# Shaping a minibinder for a phage tail tube protein

Strands make an awkward binding site: their edges ask for precisely placed backbone hydrogen bonds, while their faces mix nonpolar and polar side chains. Such a site was the problem here, on a phage tail tube protein from Xanthomonadaceae.

Target: MANPLKRMGKATIKVGDVTVESMPGATLSPGGIARTTVNGANKVLGFTETPAPSHLEFSVAVKRGFQPSSLHTDNASIVFTTDTGQVYTISNAWSLNAPNMDSGAGTAAYVFEGPEATEVVG

Starting 77-residue minibinder: SKKTKPIKIDIKGLSEDELRKILLEFMSKEDAEETLKALRESDPSFPNNSLGRKDGKNYLFIFYQEYGVLWVLEIIN

The predicted pose of the binder on its target:
């Protein structure tokens, strides 16, 4: 039985069939409706809505034989799973740029966007 | 926000052979054995997931081992 004081600290990312060898600190914004407050001179008037994409950032620890371009794609299914049980999926995600290679950190950094992520809820 | 509900399957107390039978309805024998291997090697408090395919549809399997529950949902690629 899990300790009830456990908080999220780790996530696993699957891109297509591949579980990526990710560094700590991946981030996911599910996207969907973003709201902006409209303030009047004497009171809060309301809000506006705009759509936001899902947005995923992660880095891979680069080792001999890893091909950084293998994760640079225009169509991928993504599964993001946390160590506290949260699960999100993104259908038809795309990487924004070629990976950013950092020889100091030993990483390849990726940014993916896509349609609003789906939260899997029990 | 966008949400989906999975089909929930009670797997508490199932043997590996019983779980293999469930998996074989949705994936190859090779993929099922890889999934079982991953479950044996994983931290049971961290959900494990795998992919399956049946009748032209793709499925995501999410194993909540510490609760004895398997979630299954159709995904669109």
């Amino acid at each position: 039985m899990a300790n009830p004081l456990k908080r999220m600290g780790k996530a696993t990312i699957k891109v297509g069939d591949v579980t990526v060898e990710s560094m700590p600190g991946a981030t996911l914004s599910p996207g969907g409706i973003a709201r902006t407050t409209v303030n009047g001179a004497n009171k809060v008037l309301g809000f506006t809505e705009t759509p936001a994409p899902s947005h995923l950032e992660f880095s891979v620890a680069v080792k001999r034989g890893f091909q950084p371009s293998s994760l640079h794609t225009d169509n991928a299914s993504i599964v993001f799973t946390t160590d506290t049980g949260q699960v999100y999926t993104i259908s038809n995600a795309w990487s924004l740029n070629a990976p950013n290679m950092d020889s100091g950190a030993g990483t390849a950094a990726y940014v993916f966007e896509g349609p609003e992520a789906t939260e899997v809820v029990g | 926000s966008k949400k989906t509900k999975p089909i929930k399957i009670d797997i508490k107390g199932l043997s590996e052979d019983e779980l293999r039978k469930i998996l074989l309805e949705f994936m190859s024998k090779e993929d099922a054995e890889e999934t079982l291997k991953a479950l044996r090697e994983s931290d049971p408090s961290f959900p494990n997931n795998s992919l399956g395919r049946k009748d032209g549809k793709n499925y995501l399997f999410i194993f909540y081992q510490e609760y004895g529950v398997l979630w299954v949902l159709e995904i669109i690629n």

All structures and binding outcomes were computed, not measured. Each candidate was made from, and compared with, the best design so far, called the parent. Changes always refer to the binder.

## 1. p.Ser45Gln/p.Asn77Leu

Ser45, in a loop, hydrogen-bonded to target Lys6, while the terminal Asn77 grazed target Ser77 and Asn92. Predicted binding was stronger, and this candidate became the parent. Gln45 kept the bond and also reached target Ala2; Leu77 only brushed target Ser77. Glutamine's length may have helped, but the two contributions were not separated.

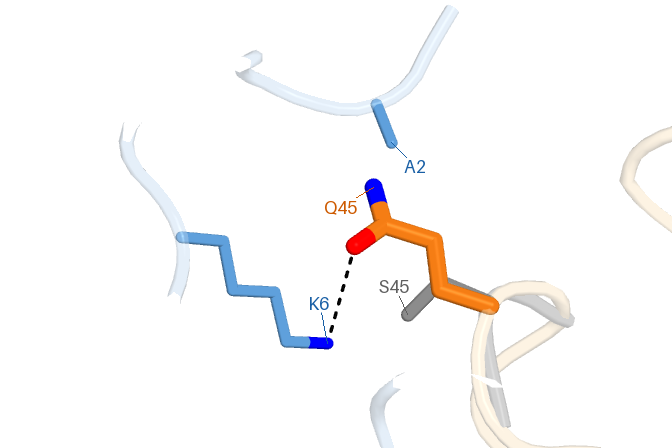
The p.Ser45Gln change near target Ala2 and Lys6, with the old side chain gray, the new one orange and target residues blue. These views use one predicted model apiece and draw its polar contacts as dashes; only those that persist from model to model count as bonds in the text.

## 2. p.Gln45Val

The parent's Gln45 lay against target Ala2 and hydrogen-bonded to Lys6. With valine, the candidate ranked far lower. The Ala2 contact survived, but the bond vanished, and binder Phe46 left target Thr81. This position probably needed a side chain capable of hydrogen bonding.

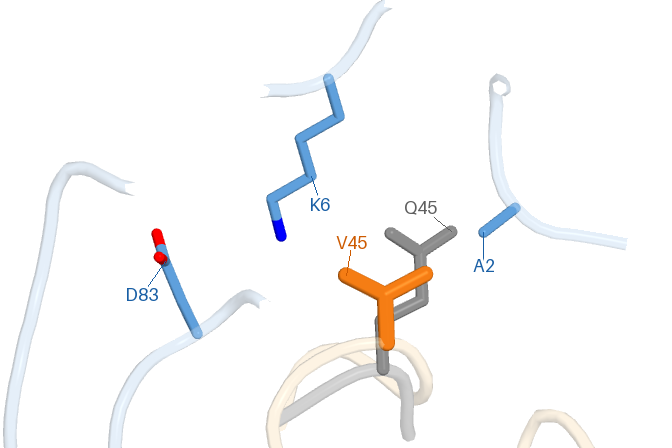
Target Ala2, Lys6 and Asp83 around p.Gln45Val.

## 3. p.Pro47Ala/p.Ile62Asp

Loop residue Pro47 rested on target Thr81 and Gly85, and Ile62, in strand 4, on Val87. The pair was predicted to diminish binding sharply, and no reliable complex emerged. A charge beside valine and a looser loop were both plausible causes.

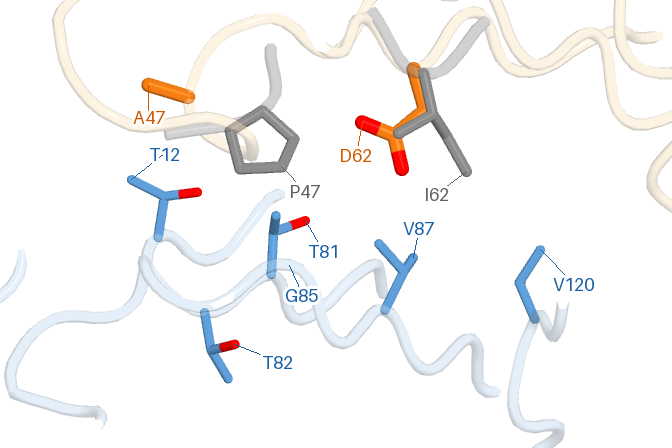
The p.Pro47Ala/p.Ile62Asp candidate overlaid on the parent's pose, near target Thr81, Gly85 and Val87.

## 4. p.Asn49His

From strand 3, Asn49 hydrogen-bonded to target Thr81. The predicted effect was strongly negative. Histidine touched target Lys14, Val79 and Thr81 without making that bond, and binder residues 45–47 each lost a contact. The larger ring may have displaced the neighboring loop.

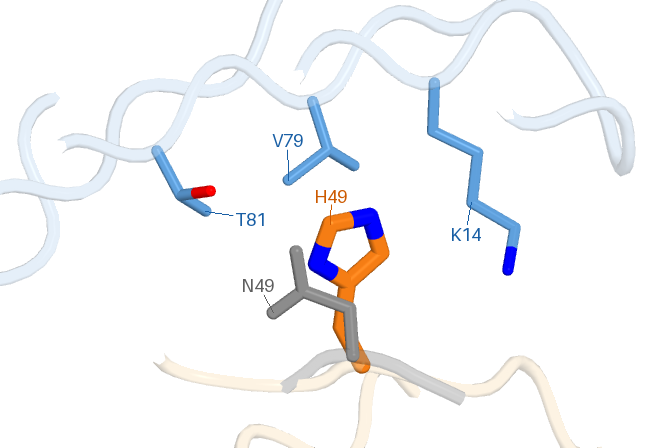
The p.Asn49His change beside target Lys14, Val79 and Thr81.

## 5. p.Thr4Met

Thr4, in strand 1, nestled against target Thr118 and Val120, and its backbone paired with Glu119 and Val121. Methionine was expected to reduce affinity greatly. The binder's placement became uncertain, perhaps because a long, flexible side chain supported strand pairing less well than compact, β-branched threonine.

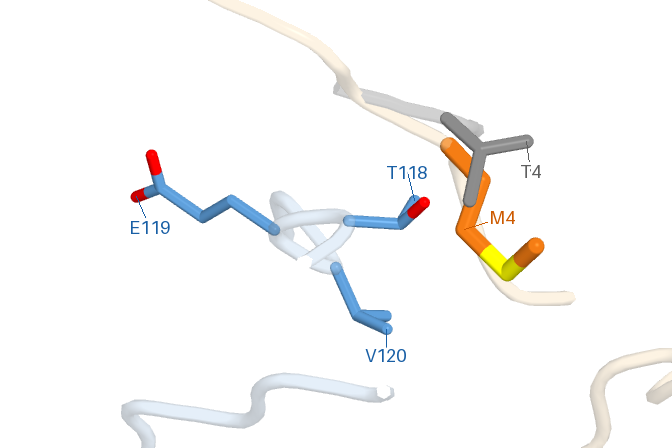
Target Thr118, Glu119 and Val120 around p.Thr4Met.

## 6. p.Thr4Tyr

Tyrosine replaced the same threonine, which lay on target Thr118 and Val120. Predicted binding was much weaker. The backbone pairing persisted, but both side-chain contacts disappeared, and binder Gln45 released target Ala2 and Lys6. As with methionine, the side chain seemed too large.

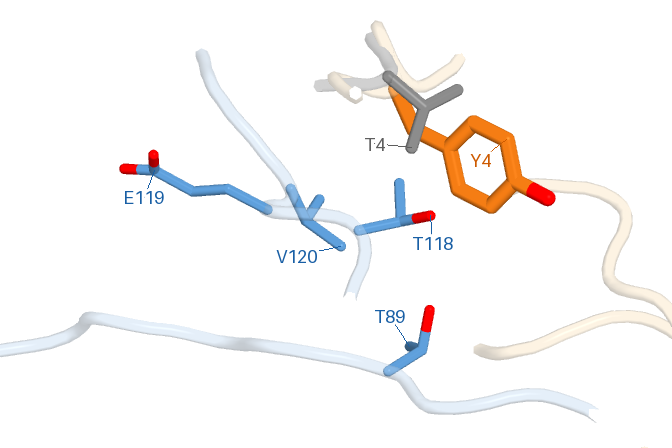
The p.Thr4Tyr change with target Thr89, Thr118, Glu119 and Val120.

## 7. p.Lys3Asp/p.Tyr64Ala

Lys3, in strand 1, leaned on target Val121; Tyr64, in strand 4, touched Gly85 and hydrogen-bonded to its backbone. This candidate ranked far below the parent and had no dependable binding mode. Aspartate near target Glu119, removal of the tyrosine, or both could have been responsible.

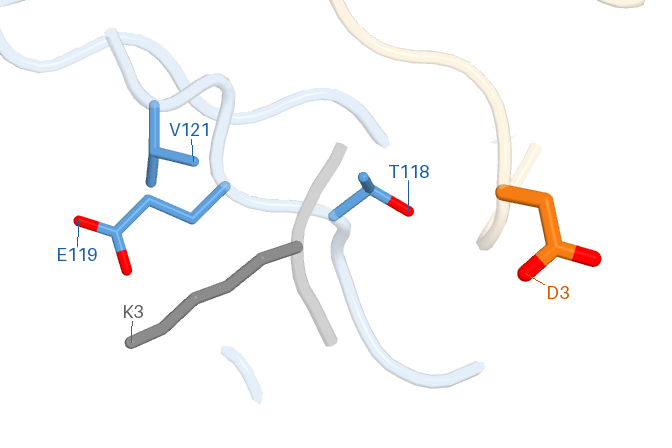
The p.Lys3Asp change superimposed on the parent's pose, near target Thr118, Glu119 and Val121.

## 8. p.Thr4Tyr/p.Phe46Lys

The change at Thr4, beside target Thr118 and Val120, was combined with one at Phe46, whose ring spanned target Lys10, Ala11, Thr12, Thr81, Thr82 and Asp83. The predicted effect was severely negative, leaving the complex ill-defined. Tyr4 alone had already been costly, so lysine's share was unclear.

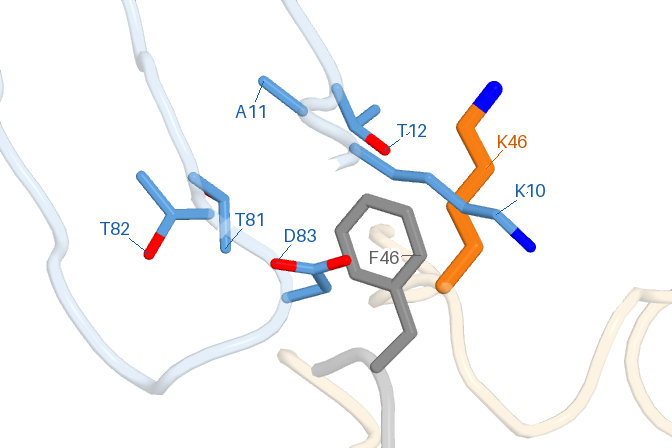
The p.Phe46Lys change amid target Lys10, Ala11, Thr12, Thr81, Thr82 and Asp83.

## 9. p.Lys3Arg

Arginine preserved the charge of Lys3, which contacted target Val121. The candidate ranked lower. Arg3 still touched Val121, but binder Gln45 lost both partners and Phe46 left target Thr81, while binder Pro47 and Tyr67 gained target Asp83 and Ala2, respectively. Local contacts did not explain these distant shifts.

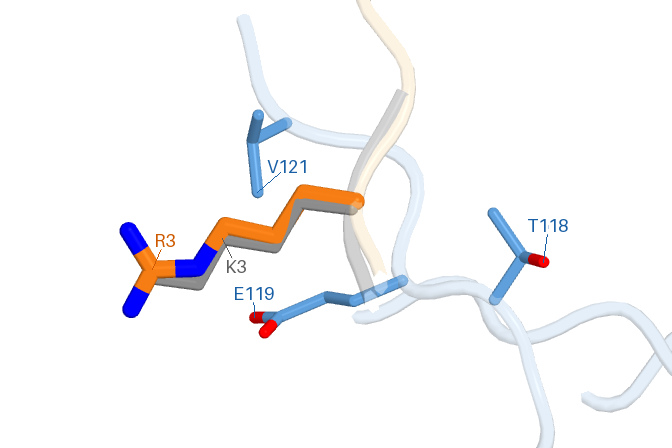
Target Thr118, Glu119 and Val121 beside p.Lys3Arg.

## 10. p.Leu51Asn/p.Leu77Asn

Leu51, in strand 3, lay against target Lys14 and Asp17; Leu77 skimmed target Ser77. The pair was expected to reduce affinity substantially, and no convincing pose was found. Since the starting design had accommodated Asn77, suspicion fell on Leu51, which may have covered the hydrocarbon stem of Lys14.

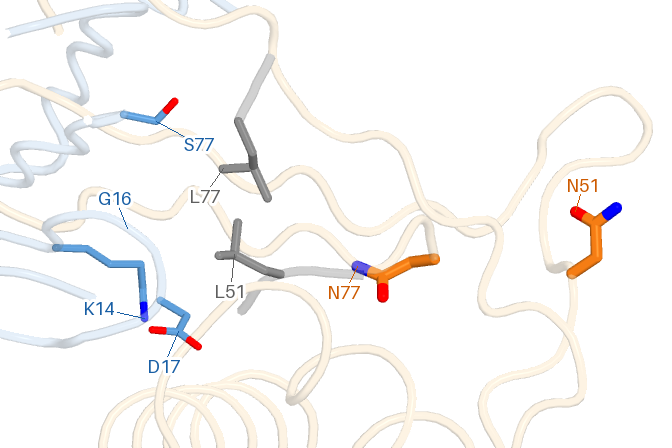
The p.Leu51Asn/p.Leu77Asn candidate placed on the parent's pose, near target Lys14, Gly16, Asp17 and Ser77.

## 11. p.Lys5Leu

Lys5, just past strand 1, made only glancing contact with target Val121. Leucine was predicted to diminish binding greatly, and the binder could not be positioned with confidence. So faint a contact offered no explanation.

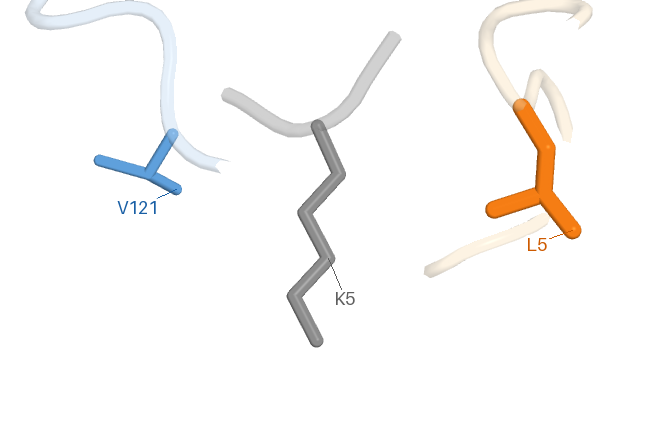
The p.Lys5Leu change overlaid on the parent's pose, beside target Val121.

## 12. p.Gln45Ser/p.Trp71Arg

Gln45 engaged target Ala2 and Lys6, while Trp71, in strand 5, covered Val120, Val121 and Gly122. Predicted binding was far weaker. Ser45 merely grazed target Lys6 and Asp83, and Arg71 hydrogen-bonded to the Gly85 backbone instead of covering the valines. Binder Lys8 and Tyr64 lost their hydrogen bonds, and Pro47 left target Gly85. Losing the indole probably mattered, though it was not tested alone.

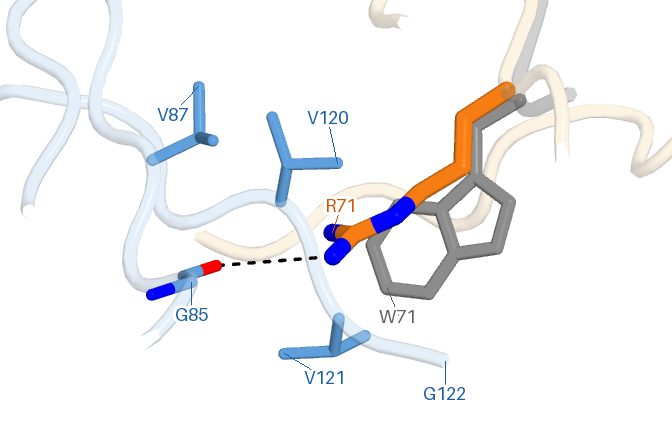
The p.Trp71Arg change with target Gly85, Val87, Val120, Val121 and Gly122.

## 13. p.Pro47Glu

Pro47 sat on target Thr81 and Gly85. Its replacement ranked much lower. Glutamate found no lasting partner, and binder Gln45 and Phe46 each shed a contact, although Leu77 settled against target Ser77. Proline's rigid ring may have held this loop in shape.

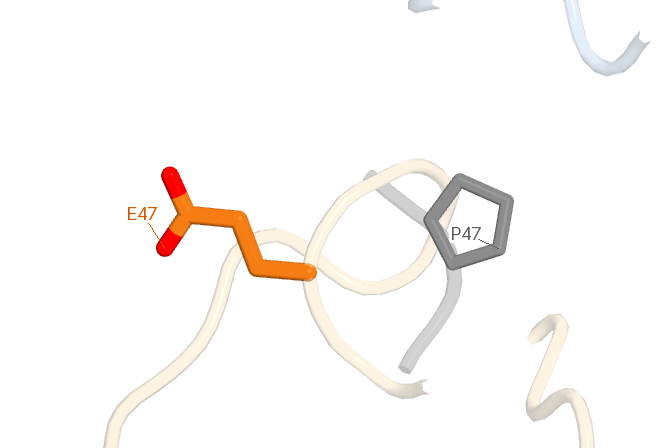
The p.Pro47Glu change with the parent laid onto the new pose, where no target residue was near enough to draw.

## 14. p.Leu73Phe/p.Ile75Ala

Leu73, in strand 5, contacted target Val120, and Ile75 lightly touched Val79 and Thr89. The predicted effect was heavily negative. Phe73 added target Thr89 and the binder's terminus gained contacts, but Ala75 made none consistently, and binder residues 45–47 each lost one. Redistributing the bulk may have tilted the binder.

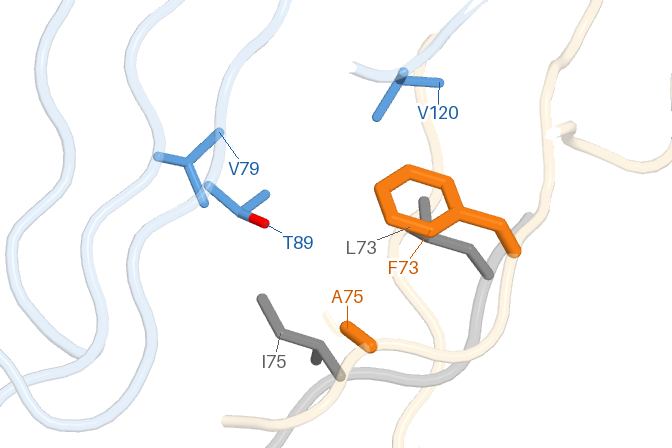
Target Val79, Thr89 and Val120 around p.Leu73Phe/p.Ile75Ala.

## 15. p.Glu66Ser

Loop residue Glu66 only just reached target Ala2 in the parent. Serine was expected to reduce affinity markedly, and yielded no trustworthy complex. Glutamate had hydrogen-bonded to the Ala2 backbone in the starting design, so its reach or charge may have mattered.

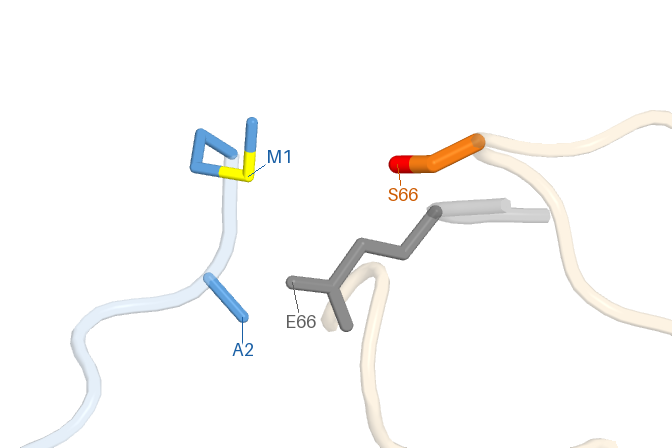
The p.Glu66Ser change near target Met1 and Ala2.

## 16. p.Phe46Ile

Phe46 bridged target residues 10–12 and 81–83. With isoleucine, predicted binding was much weaker. Ile46 retained only target Lys10 and Asp83, and binder Gln45 lost both partners as nearby contacts rearranged. Hydrophobicity alone apparently could not replace a broad, flat ring.

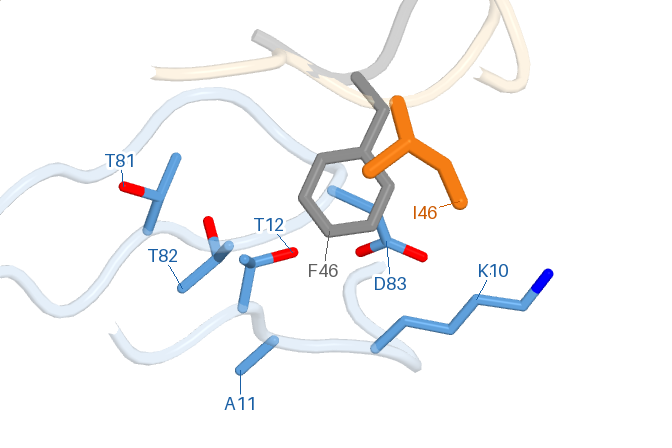
The p.Phe46Ile change among target Lys10, Ala11, Thr12, Thr81, Thr82 and Asp83.

## 17. p.Lys8Ala

Lys8, in strand 2, touched the target's last residue, Gly122, and hydrogen-bonded to its backbone. Alanine was predicted to diminish binding. It made no persistent contact, and binder Gln45 left target Ala2 and bonded to Lys6 through its backbone instead. Lysine's length and charge probably helped secure the target's chain end.

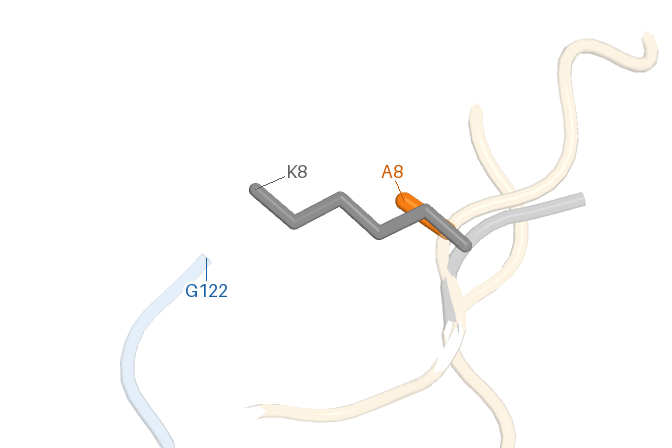
Target Gly122 beside p.Lys8Ala.

## 18. p.Leu77Met

The terminal Leu77 scarcely touched target Ser77. Methionine was expected to enhance affinity, and the change was kept. Met77 lay against target Gly16, suggesting that its longer, unbranched side chain reached a surface that leucine had missed.

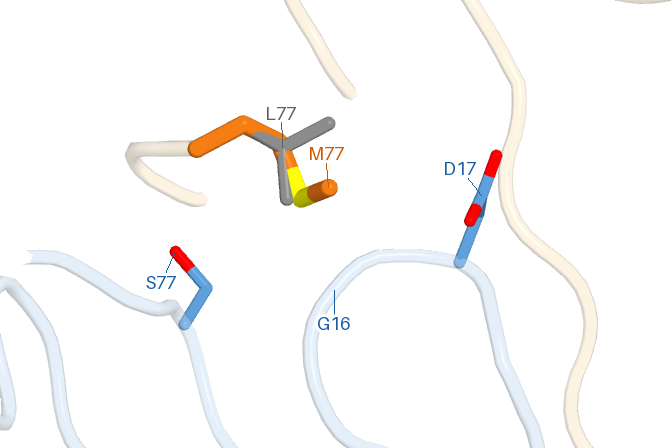
The p.Leu77Met change with target Gly16, Asp17 and Ser77.

## What the target favored

The best design carried p.Ser45Gln/p.Asn77Met relative to the start, ranked higher than it, and had a confidently modelled interface.

Final design: SKKTKPIKIDIKGLSEDELRKILLEFMSKEDAEETLKALRESDPQFPNNSLGRKDGKNYLFIFYQEYGVLWVLEIIM

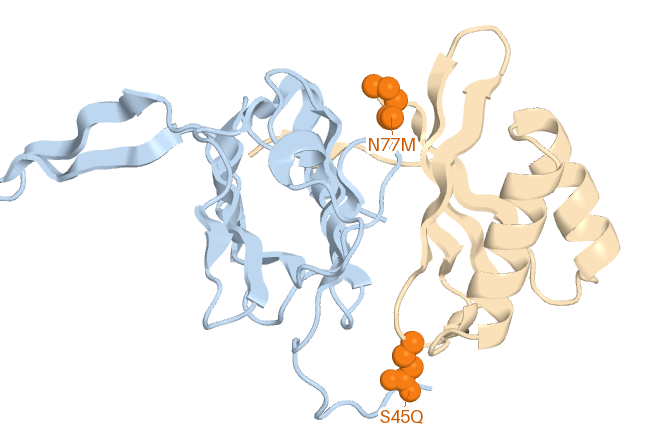
The final complex, with the target pale blue, the binder pale orange and side chains differing from the start as orange spheres.

The predictions favored a first strand paired with target Glu119 and Val121, carrying a compact threonine at binder position 4. Nonpolar Pro6, Ile62, Trp71 and Leu73 gathered around target Val120, while Leu51 covered target Lys14 and Asp17, although none of these was changed alone. Across target residues 10–12 and 81–85, the preferred binder residues were aromatic Phe46 and rigid Pro47.

Hydrogen bonds completed the modelled interface: binder Gln45 to target Lys6, Asn49 to Thr81, and Lys8, Tyr64 and Glu66 to the backbones of Gly122, Gly85 and Ala2, respectively. At the rim, flexible Met77 suited target Gly16.

The predictions argued against bulk at binder positions 4 and 49, a nonpolar side chain at 45, loss of the ring at 46 or 47, and shortening at 8 or 66. Even Lys3 and Lys5, with their sparse contacts, were best left alone.